An antibody Fv on a HigA family antidote protein, one mutation at a time

The surface covered here is a mixed one, where greasy side chains sit among acidic and basic ones on helices and neighboring loops. It belongs to a HigA family addiction module antidote protein from Acetobacteraceae, and the binder is an antibody Fv made of VH and VL. Structures and outcomes alike are computed, not measured, so experiments might tell a different story.

Target sequence: MTKPRIRTHPGEVLLEEFMRPLALSANALARDLAVPPNRITAIINPVAPRSITPDTALRLSRYFGTTPEFWMNLQAAHDLSKAQAESAERIAAEVQPRAA
Starting design: VH: EVQLVESGAEVKKPGASVKVSCKASGYGSSRAIIHWVRQAPGQRLEWMGWIMMRYGGRKYSQKFQDRVTITRDTSASTAYMELSSLRSEDTAIYYCARPRYDDSDSSYRYLFAALDYWGQGTLVTVSS VL: QSALTQPASVSGSPGQSITISCTGTSSNIGYSDYVSWFQQHPGKAPKLMLYDVSKRPSGVSSRFSGSKSGNTASLTISGLQAEDEADYYCSSLARTGTVVFGGGTKLTVL

Predicted complex (target, then binder):
């Protein structure tokens, strides 16, 4: 039995690959992005991370020089892989493929 | 072994652009941060910018941000620095450099402070 | 983006100790411990001597040591040798995520 792998949440990428290498605290980043500090701390929370919104993705992309799609695609990949791990069997039982 | 190999010397006229390449090889090169640093003859080192090879995030020096574009080609493990609207004071050696990468420690601490690997430099001469 | 301040030159005799200072602001040297020192011989690329204020890469002599207090970092070279004669640069991460170098110090061994 193969279990789906839950993809890395973009908050982990933000914290470990962007913020820590630059010595950026959540407060400093939030100030530079012109957002409340709790928006950043909620996204990088290791236990229950909040989703990156399109507004946050636009701000991060402008600040770090990525595309906004970089952040949004990471979020979508995480969310889909999590939903597959948690609900795929239930959905397969509830929904049948449309007959061709 | 880690290596950074830069493209050859260039001679340019004022107003032109130059694009210097930096091919990275060896341990950690696909996850590396590549910095560009220049040094005019007899002058101090000047940082121009960095790019994350894996993620494409980048930052530029305020001095150069209007004229420099740093890009990468992940399939070729190559970073590029393009400087436009060249002036005579842009005559310098242009280095690429990368930090150490240590997967047993927080690698982010080597991004900027531990530029352990340097290219041999690319001389760009701007003259009329 | 002002350079970190270093003395233009320092000198010492073989066997002595010398110290090179590197002064910045609360937005760079005072911001983090991402402080490095580089040695550069004529015609050569810079070589990393210290990182994270005081850590030595493997292959760098323990004669090279570093410290930081407030907005000033220091490089100390003990047991000075002729091959230590070179230019020395400090660097620091600025709070903006950019890097700043010092103006450089020419070390002469007399």
């Amino acid at each position: 039995m193969t279990k789906p792998r839950i993809r890395t949440h973009p908050g982990e990428v933000l914290l470990e690959e962007f913020m820590r290498p630059l010595a950026l605290s959540a407060n400093a980043l939030a100030r530079d992005l012109a957002v409340p500090p709790n928006r950043i701390t909620a996204i990088i929370n290791p236990v229950a991370p909040r989703s990156i919104t399109p507004d946050t993705a636009l701000r991060l992309s402008r600040y770090f020089g990525t595309t906004p799609e970089f952040w949004m695609n990471l979020q979508a990949a995480h969310d889909l892989s999590k939903a597959q791990a948690e609900s795929a069997e239930r959905i397969a039982a509830e929904v049948q493929p449309r007959a061709a | 072994e880690v290596q950074l190999v830069e493209s050859g010397a260039e001679v340019k006229k004022p107003g032109a652009s130059v694009k210097v390449s930096c091919k990275a090889s060896g341990y950690g090169s696909s996850r590396a941060i590549i910095h560009w640093v220049r040094q005019a003859p007899g002058q101090r080192l000047e940082w121009m910018g960095w790019i994350m090879m894996r993620y494409g995030g980048r930052k530029y020096s305020q001095k150069f941000q209007d004229r420099v574009t740093i890009t990468r080609d992940t399939s070729a493990s190559t970073a590029y620095m393009e400087l436009s609207s060249l002036r005579s004071e842009d005559t310098a050696i242009y280095y690429c450099a990368r930090p150490r990468y240590d997967d047993s420690d927080s690698s982010y601490r080597y991004l900027f402070a531990a530029l352990d690997y340097w290219g041999q430099g690319t001389l760009v001469t701007v003259s009329s | 983006q002002s350079a970190l301040t270093q003395p233009a030159s320092v000198s010492g005799s073989p066997g002595q100790s010398i110290t090179i200072s590197c002064t910045g602001t609360s937005s760079n040297i005072g911001y983090s411990d991402y402080v490095s020192w580089f040695q550069q011989h004529p015609g050569k690329a810079p070589k990393l001597m210290l990182y994270d204020v005081s850590k030595r890469p493997s292959g760098v002599s323990s004669r090279f040591s570093g410290s930081k207090s407030g907005n000033t970092a220091s490089l100390t070279i003990s047991g000075l040798q002729a091959e230590d004669e070179a230019d020395y640069y400090c660097s620091s991460l600025a709070r903006t995520g950019t890097v700043v170098f010092g103006g450089g110090t020419k070390l002469t061994v007399l």

Residues are numbered sequentially along each chain. On the target, Pro21, Leu22, Phe18 and Phe70 supply much of the greasy surface, Glu17 and Asp32 are acidic, and Arg20 and Arg31 are basic. In the starting design, VH Tyr55 lay against target Val13, Glu17, Phe18 and Phe70, while VH Phe112 and VL Leu93 both met Leu22. VH Arg31 formed a salt bridge with Glu17. This was the first running best.

The first variant carried two VH mutations, Tyr108→Phe and Phe112→Leu. Tyr108 had touched target Arg20 and Pro21, and Phe112 had covered Pro21 and Leu22. The pair was strongly disfavored by the calculation, and the running best stayed as it was. Neither new side chain received a reliable placement. Lost aromatic surface at 112 may have contributed, but the two mutations cannot be separated.

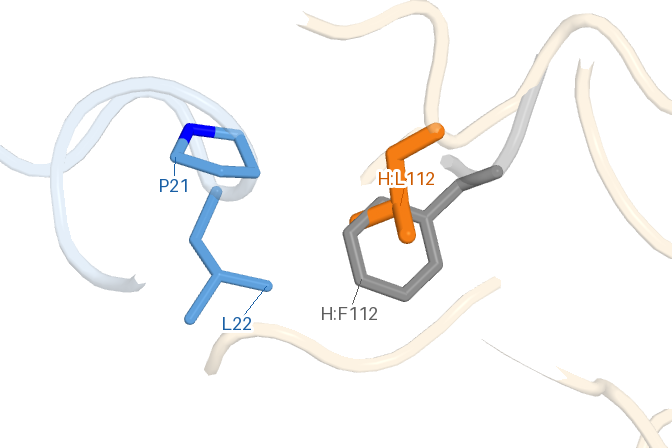
Close-up of VH Phe112→Leu, with the old side chain in gray, the new one in orange and target Pro21 and Leu22 in blue. The close-ups each come from a single predicted structure, whose polar contacts are dashed; the text counts only contacts that most of the models share.

Next came VH Leu111→Ser alone. Leu111 had rested on target Pro21. The mutation was predicted to improve binding, and it was carried forward in the running best. Ser111 made no steady contact with the target, so contacts do not explain the gain; perhaps a small polar residue simply suits this position better than a greasy one.

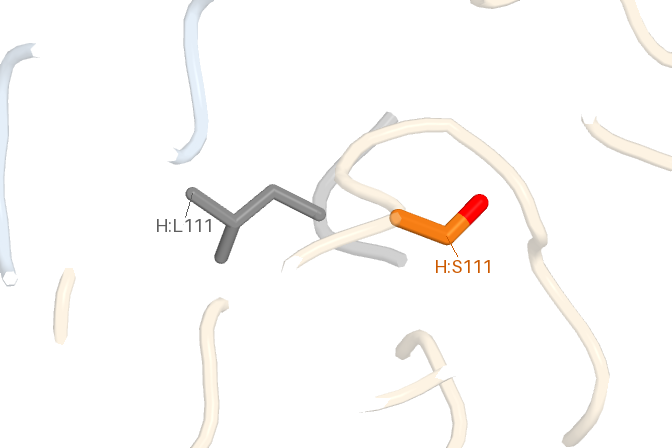
Close-up of VH Leu111→Ser, with the old binder laid onto the new pose and no target residue close enough to be drawn.

Two neighbors in VH then changed together, Arg58→Tyr and Lys59→Met. The backbone of Arg58 had hydrogen bonded with the backbone of target Phe64, and its side chain with the backbone of Gly65. The Lys59 side chain had bonded to the backbone of Tyr63. The result was a large predicted loss, and the running best was kept. The model gave no trustworthy position for either new residue. Methionine cannot replace lysine's hydrogen bond, which may be part of the reason.

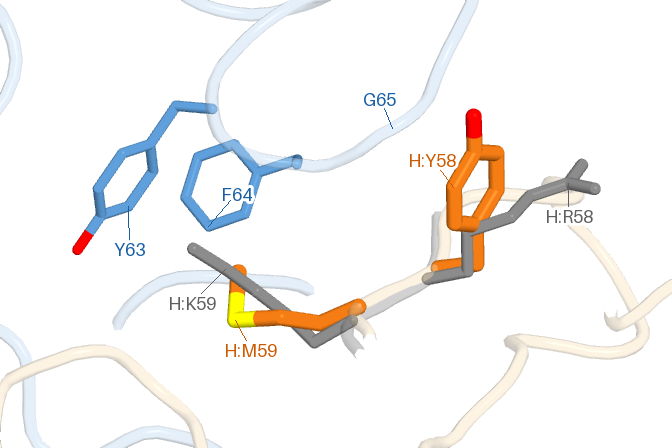
Close-up of VH Arg58→Tyr and Lys59→Met, with target Tyr63, Phe64 and Gly65.

Another variant combined VH Gly57→Leu and Arg58→Tyr with VL Tyr34→Phe. Gly57 had only grazed the target around Phe64, Arg58 had the bonds just described, and the VL Tyr34 side chain had bonded to the backbone of target Arg20 while lying against Pro21 and Ala23. This combination was predicted to impair binding severely, so nothing was carried forward. Its new contacts could not be read with confidence. Phenylalanine lacks the hydroxyl of Tyr34, one possible cost among three changes.

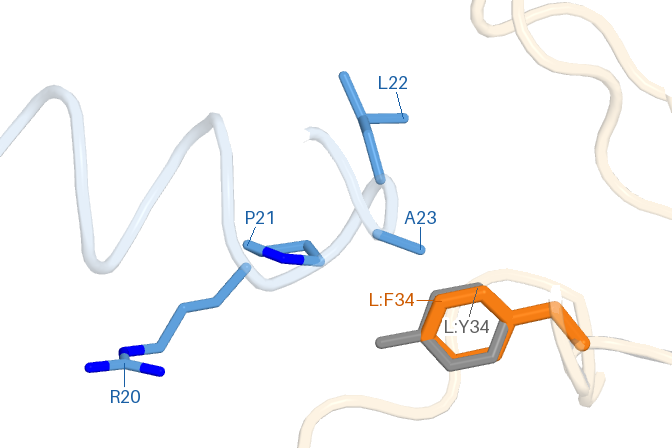
Close-up of VL Tyr34→Phe, with the variant laid onto the earlier design's pose and target Arg20, Pro21, Leu22 and Ala23 drawn.

VL Leu93→Lys was tried by itself. Leu93 had rested on target Leu22. The predicted effect was strongly negative, and the running best did not change. The predicted pose was too uncertain to show what Lys93 touched. A charge placed where leucine had met leucine is a plausible cause, at least in this arrangement of the binder.

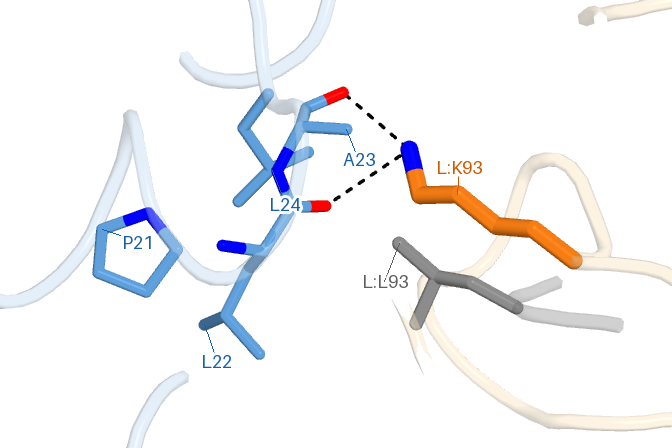
Close-up of VL Leu93→Lys, with target Pro21, Leu22, Ala23 and Leu24.

The same VL position changed again, as Leu93→Val, together with VH Tyr110→Trp. Tyr110 had made only slight contact with target Glu16 and Pro21. Here too the calculation found a large loss, leaving the running best in place. Neither new residue was placed dependably. Valine is shorter than leucine and may have reached Leu22 less well, though the tryptophan could equally be at fault.

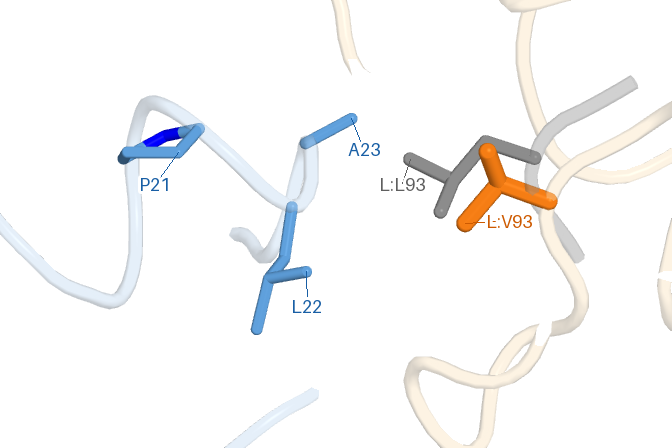
Close-up of VL Leu93→Val, with target Pro21, Leu22 and Ala23.

A triple variant held VH Arg58→Lys, VL Tyr31→His and VL Ser32→Thr. Besides the Arg58 bonds, it altered a tyrosine whose side chain had bonded to the backbone of target Leu22 and Ala23, and a serine lightly touching Ala23. Binding was predicted to diminish greatly, and the running best stood. With no dependable pose, the contacts cannot say which mutation mattered.

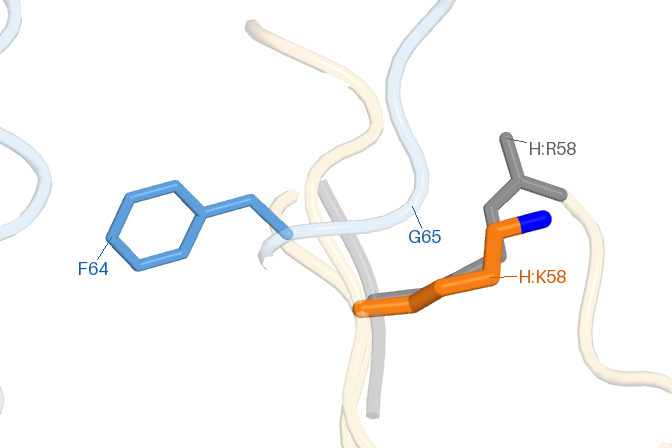
Close-up of VH Arg58→Lys, with target Phe64 and Gly65.

VH Phe112→Tyr was a single mutation at the residue lying against target Leu22. It was heavily disfavored by the calculation and was not kept. Tyr112 had no reliable predicted placement. The two side chains differ by one hydroxyl, so that polar group may have been poorly tolerated beside a greasy neighbor.

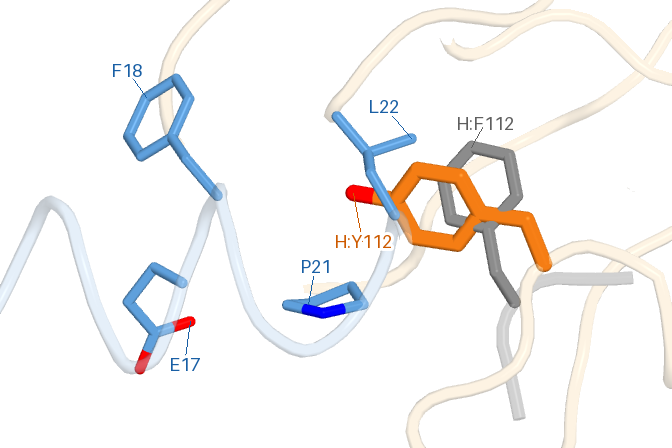
Close-up of VH Phe112→Tyr, with target Glu17, Phe18, Pro21 and Leu22.

The following variant joined VH Gly57→Leu and Lys59→Phe with VL Gly97→Arg. Gly57 and VL Gly97 had made only light contact, the latter with target Leu22, while Lys59 had bonded to the backbone of Tyr63. The outcome was a plain predicted loss, and the running best remained. Arg97 gained a salt bridge with Asp32, a hydrogen bond to Tyr63 and contact with Leu22 and Leu24, and Leu57 met Phe64. Against that, Phe59 held nothing steadily and the backbone bond between Arg58 and Phe64 disappeared. Those losses may have outweighed the gains.

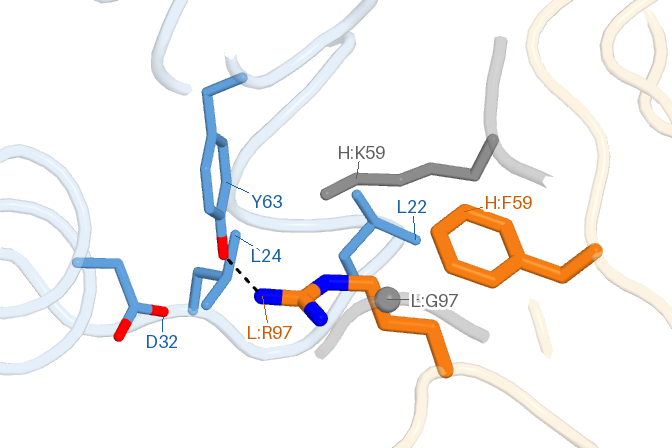
Close-up of VL Gly97→Arg and VH Lys59→Phe, with target Leu22, Leu24, Asp32 and Tyr63.

In VH, Arg58→Val was paired with Phe112→Ile, touching both the bonds to Phe64 and Gly65 and the contact with Leu22. Binding was predicted to be plainly worse, and neither mutation was kept. Val58 had no steady contact, and Ile112 lay against Pro21 instead of Leu22. Valine's side chain cannot hydrogen bond, which may explain part of the loss.

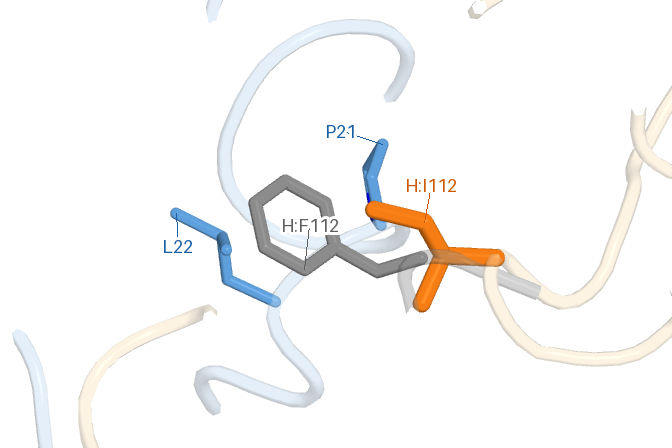
Close-up of VH Phe112→Ile, with target Pro21 and Leu22.

VH Arg58→Lys returned, this time with VL Tyr31→Arg. The old residues had bonded to the backbone of target Gly65 and of Leu22 and Ala23, respectively. The predicted effect was strongly negative, so the running best was unchanged. The modelled pose was unreliable, and the contacts leave the cause open.

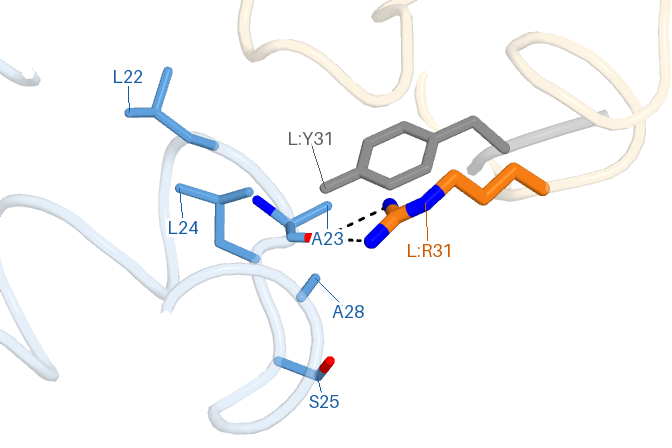
Close-up of VL Tyr31→Arg, with target Leu22, Ala23, Leu24, Ser25 and Ala28.

VH Gly57→Thr isolated a position seen before only in combinations. The glycine had lightly touched target Phe18, Phe64, Gly65 and Thr66. The calculation disfavored the change plainly, and glycine stayed. Thr57 did bond to the backbone of Phe64, and VH Tyr55 gained a bond to Glu17, yet the Arg58 backbone bond to Phe64 and the Lys59 bond to Tyr63 were both lost. The larger side chain may have disturbed its neighbors.

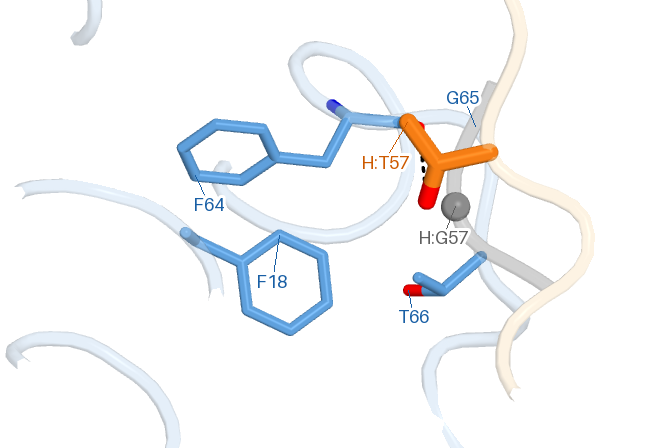
Close-up of VH Gly57→Thr, with target Phe18, Phe64, Gly65 and Thr66.

VL Leu93→Phe tested a larger, aromatic side chain against target Leu22. A large loss was predicted, and the running best kept its leucine. Phe93 could not be placed with confidence. Its extra bulk may not have fitted this arrangement.

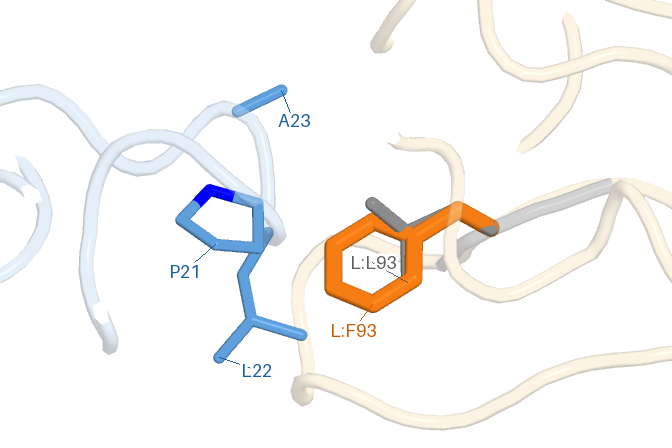
Close-up of VL Leu93→Phe, with the variant laid onto the earlier design's pose and target Pro21, Leu22 and Ala23 drawn.

Three mutations then came together: VH Tyr55→Phe, VL Thr96→Tyr and VL Gly97→Val. Tyr55 had covered target Val13, Glu17, Phe18 and Phe70, while Thr96 and Gly97 had lightly touched Tyr63 and Leu22. The predicted gain was large, and all three entered the running best. Phe55 kept the same four contacts, Tyr96 met Asp32, and Val97 met Leu22, Leu24 and Tyr63. The binder also shifted, giving up the VL Tyr31 contacts with Ala23 and the Tyr34 bond to Arg20. Wider greasy contact may have helped, but no single mutation can be credited.

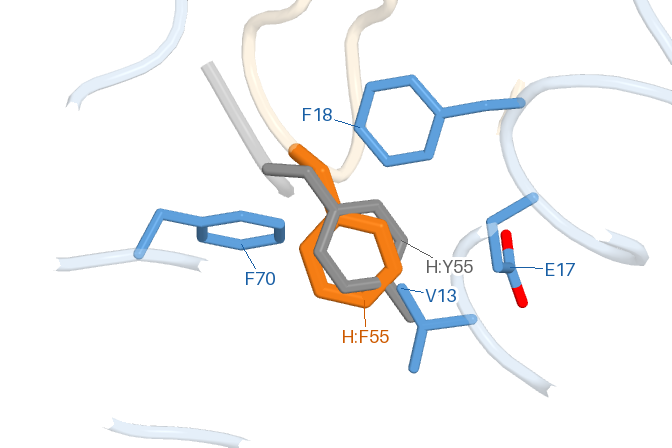
Close-up of VH Tyr55→Phe, with target Val13, Glu17, Phe18 and Phe70.

On this shifted design, VH Arg109→Ser was joined by VL Leu93→Lys. Arg109 had lain against target Arg20, and Leu93 now had only slight contact with Leu22. The pair was favored by the calculation, and both mutations were carried forward. Ser109 touched nothing steadily, while the Lys93 side chain bonded to the backbone of Leu22 and Ala23. Removing one of two like charges may also have helped; the shares are unknown.

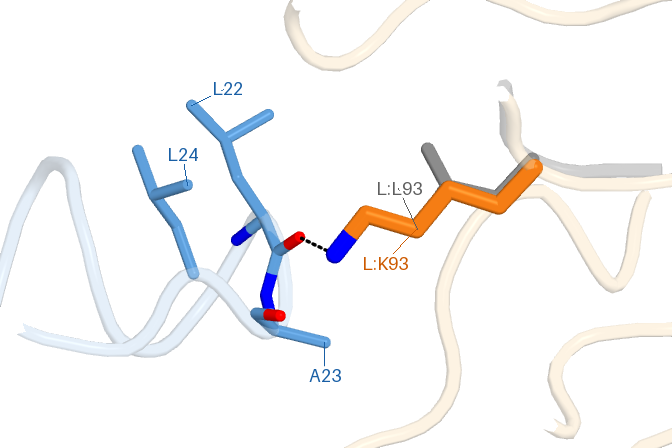
Close-up of VL Leu93→Lys, with target Leu22, Ala23 and Leu24.

VH Ile33→Val and Phe55→Leu trimmed two greasy side chains, one on target Pro21 and Leu22, the other on Val13, Glu17, Phe18 and Phe70. The calculation saw practically no difference, and the running best was retained. Val33 made lighter contact, and Leu55 lost only Val13. Both replacements remained greasy, which may be why so little changed.

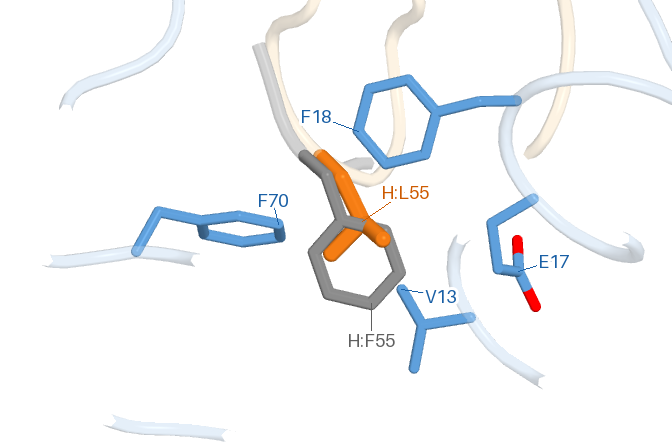
Close-up of VH Phe55→Leu, with target Val13, Glu17, Phe18 and Phe70.

VH Phe112→Trp enlarged the aromatic residue on target Leu22. Its predicted effect was close to neutral, and the phenylalanine stayed. Trp112 touched Pro21 as well as Leu22 and bonded to the backbone of Leu22, but these added contacts brought no clear predicted benefit.

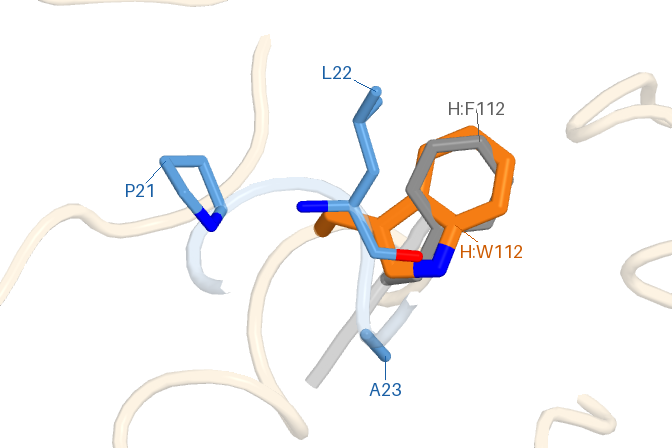
Close-up of VH Phe112→Trp, with target Pro21, Leu22 and Ala23.

The overall best was therefore the variant that added VH Arg109→Ser and VL Leu93→Lys. It also carries VH Leu111→Ser, VH Tyr55→Phe, VL Thr96→Tyr and VL Gly97→Val, and its predicted improvement over the starting design is large.

Best design: VH: EVQLVESGAEVKKPGASVKVSCKASGYGSSRAIIHWVRQAPGQRLEWMGWIMMRFGGRKYSQKFQDRVTITRDTSASTAYMELSSLRSEDTAIYYCARPRYDDSDSSYSYSFAALDYWGQGTLVTVSS VL: QSALTQPASVSGSPGQSITISCTGTSSNIGYSDYVSWFQQHPGKAPKLMLYDVSKRPSGVSSRFSGSKSGNTASLTISGLQAEDEADYYCSSKARYVTVVFGGGTKLTVL

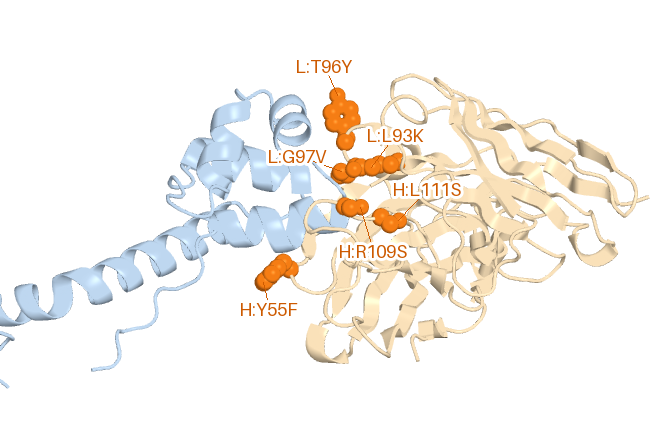
The whole final complex, with the target in pale blue, the binder in pale orange and the side chains that differ from the start as orange spheres.

What does this target want from a binder? Over its greasy patch, the predictions favor a large aromatic at VH 112, where phenylalanine and tryptophan scored alike and tyrosine fared badly, and a greasy residue at VH 55. They favor glycine at VH 57, since threonine alone was worse. Lysine at VH 59 looks worth keeping for its bond to the backbone of Tyr63, and arginine at VH 58 too, although both were changed only in combinations. Near Asp32, Tyr63 and Leu24, tyrosine at VL 96 and valine at VL 97 came with a large predicted gain, as part of a trio. Arginines at VH 31 and 54 and at VL 95 pair with Glu17 and Asp32 in the best model, but were never varied. Things to avoid are a greasy leucine at VH 111 and, less certainly, an arginine at VH 109 near Arg20. VL 93 adds a caution: lysine there was strongly disfavored in one pose and part of a favored pair in another, so a mutation is best judged again whenever the pose moves.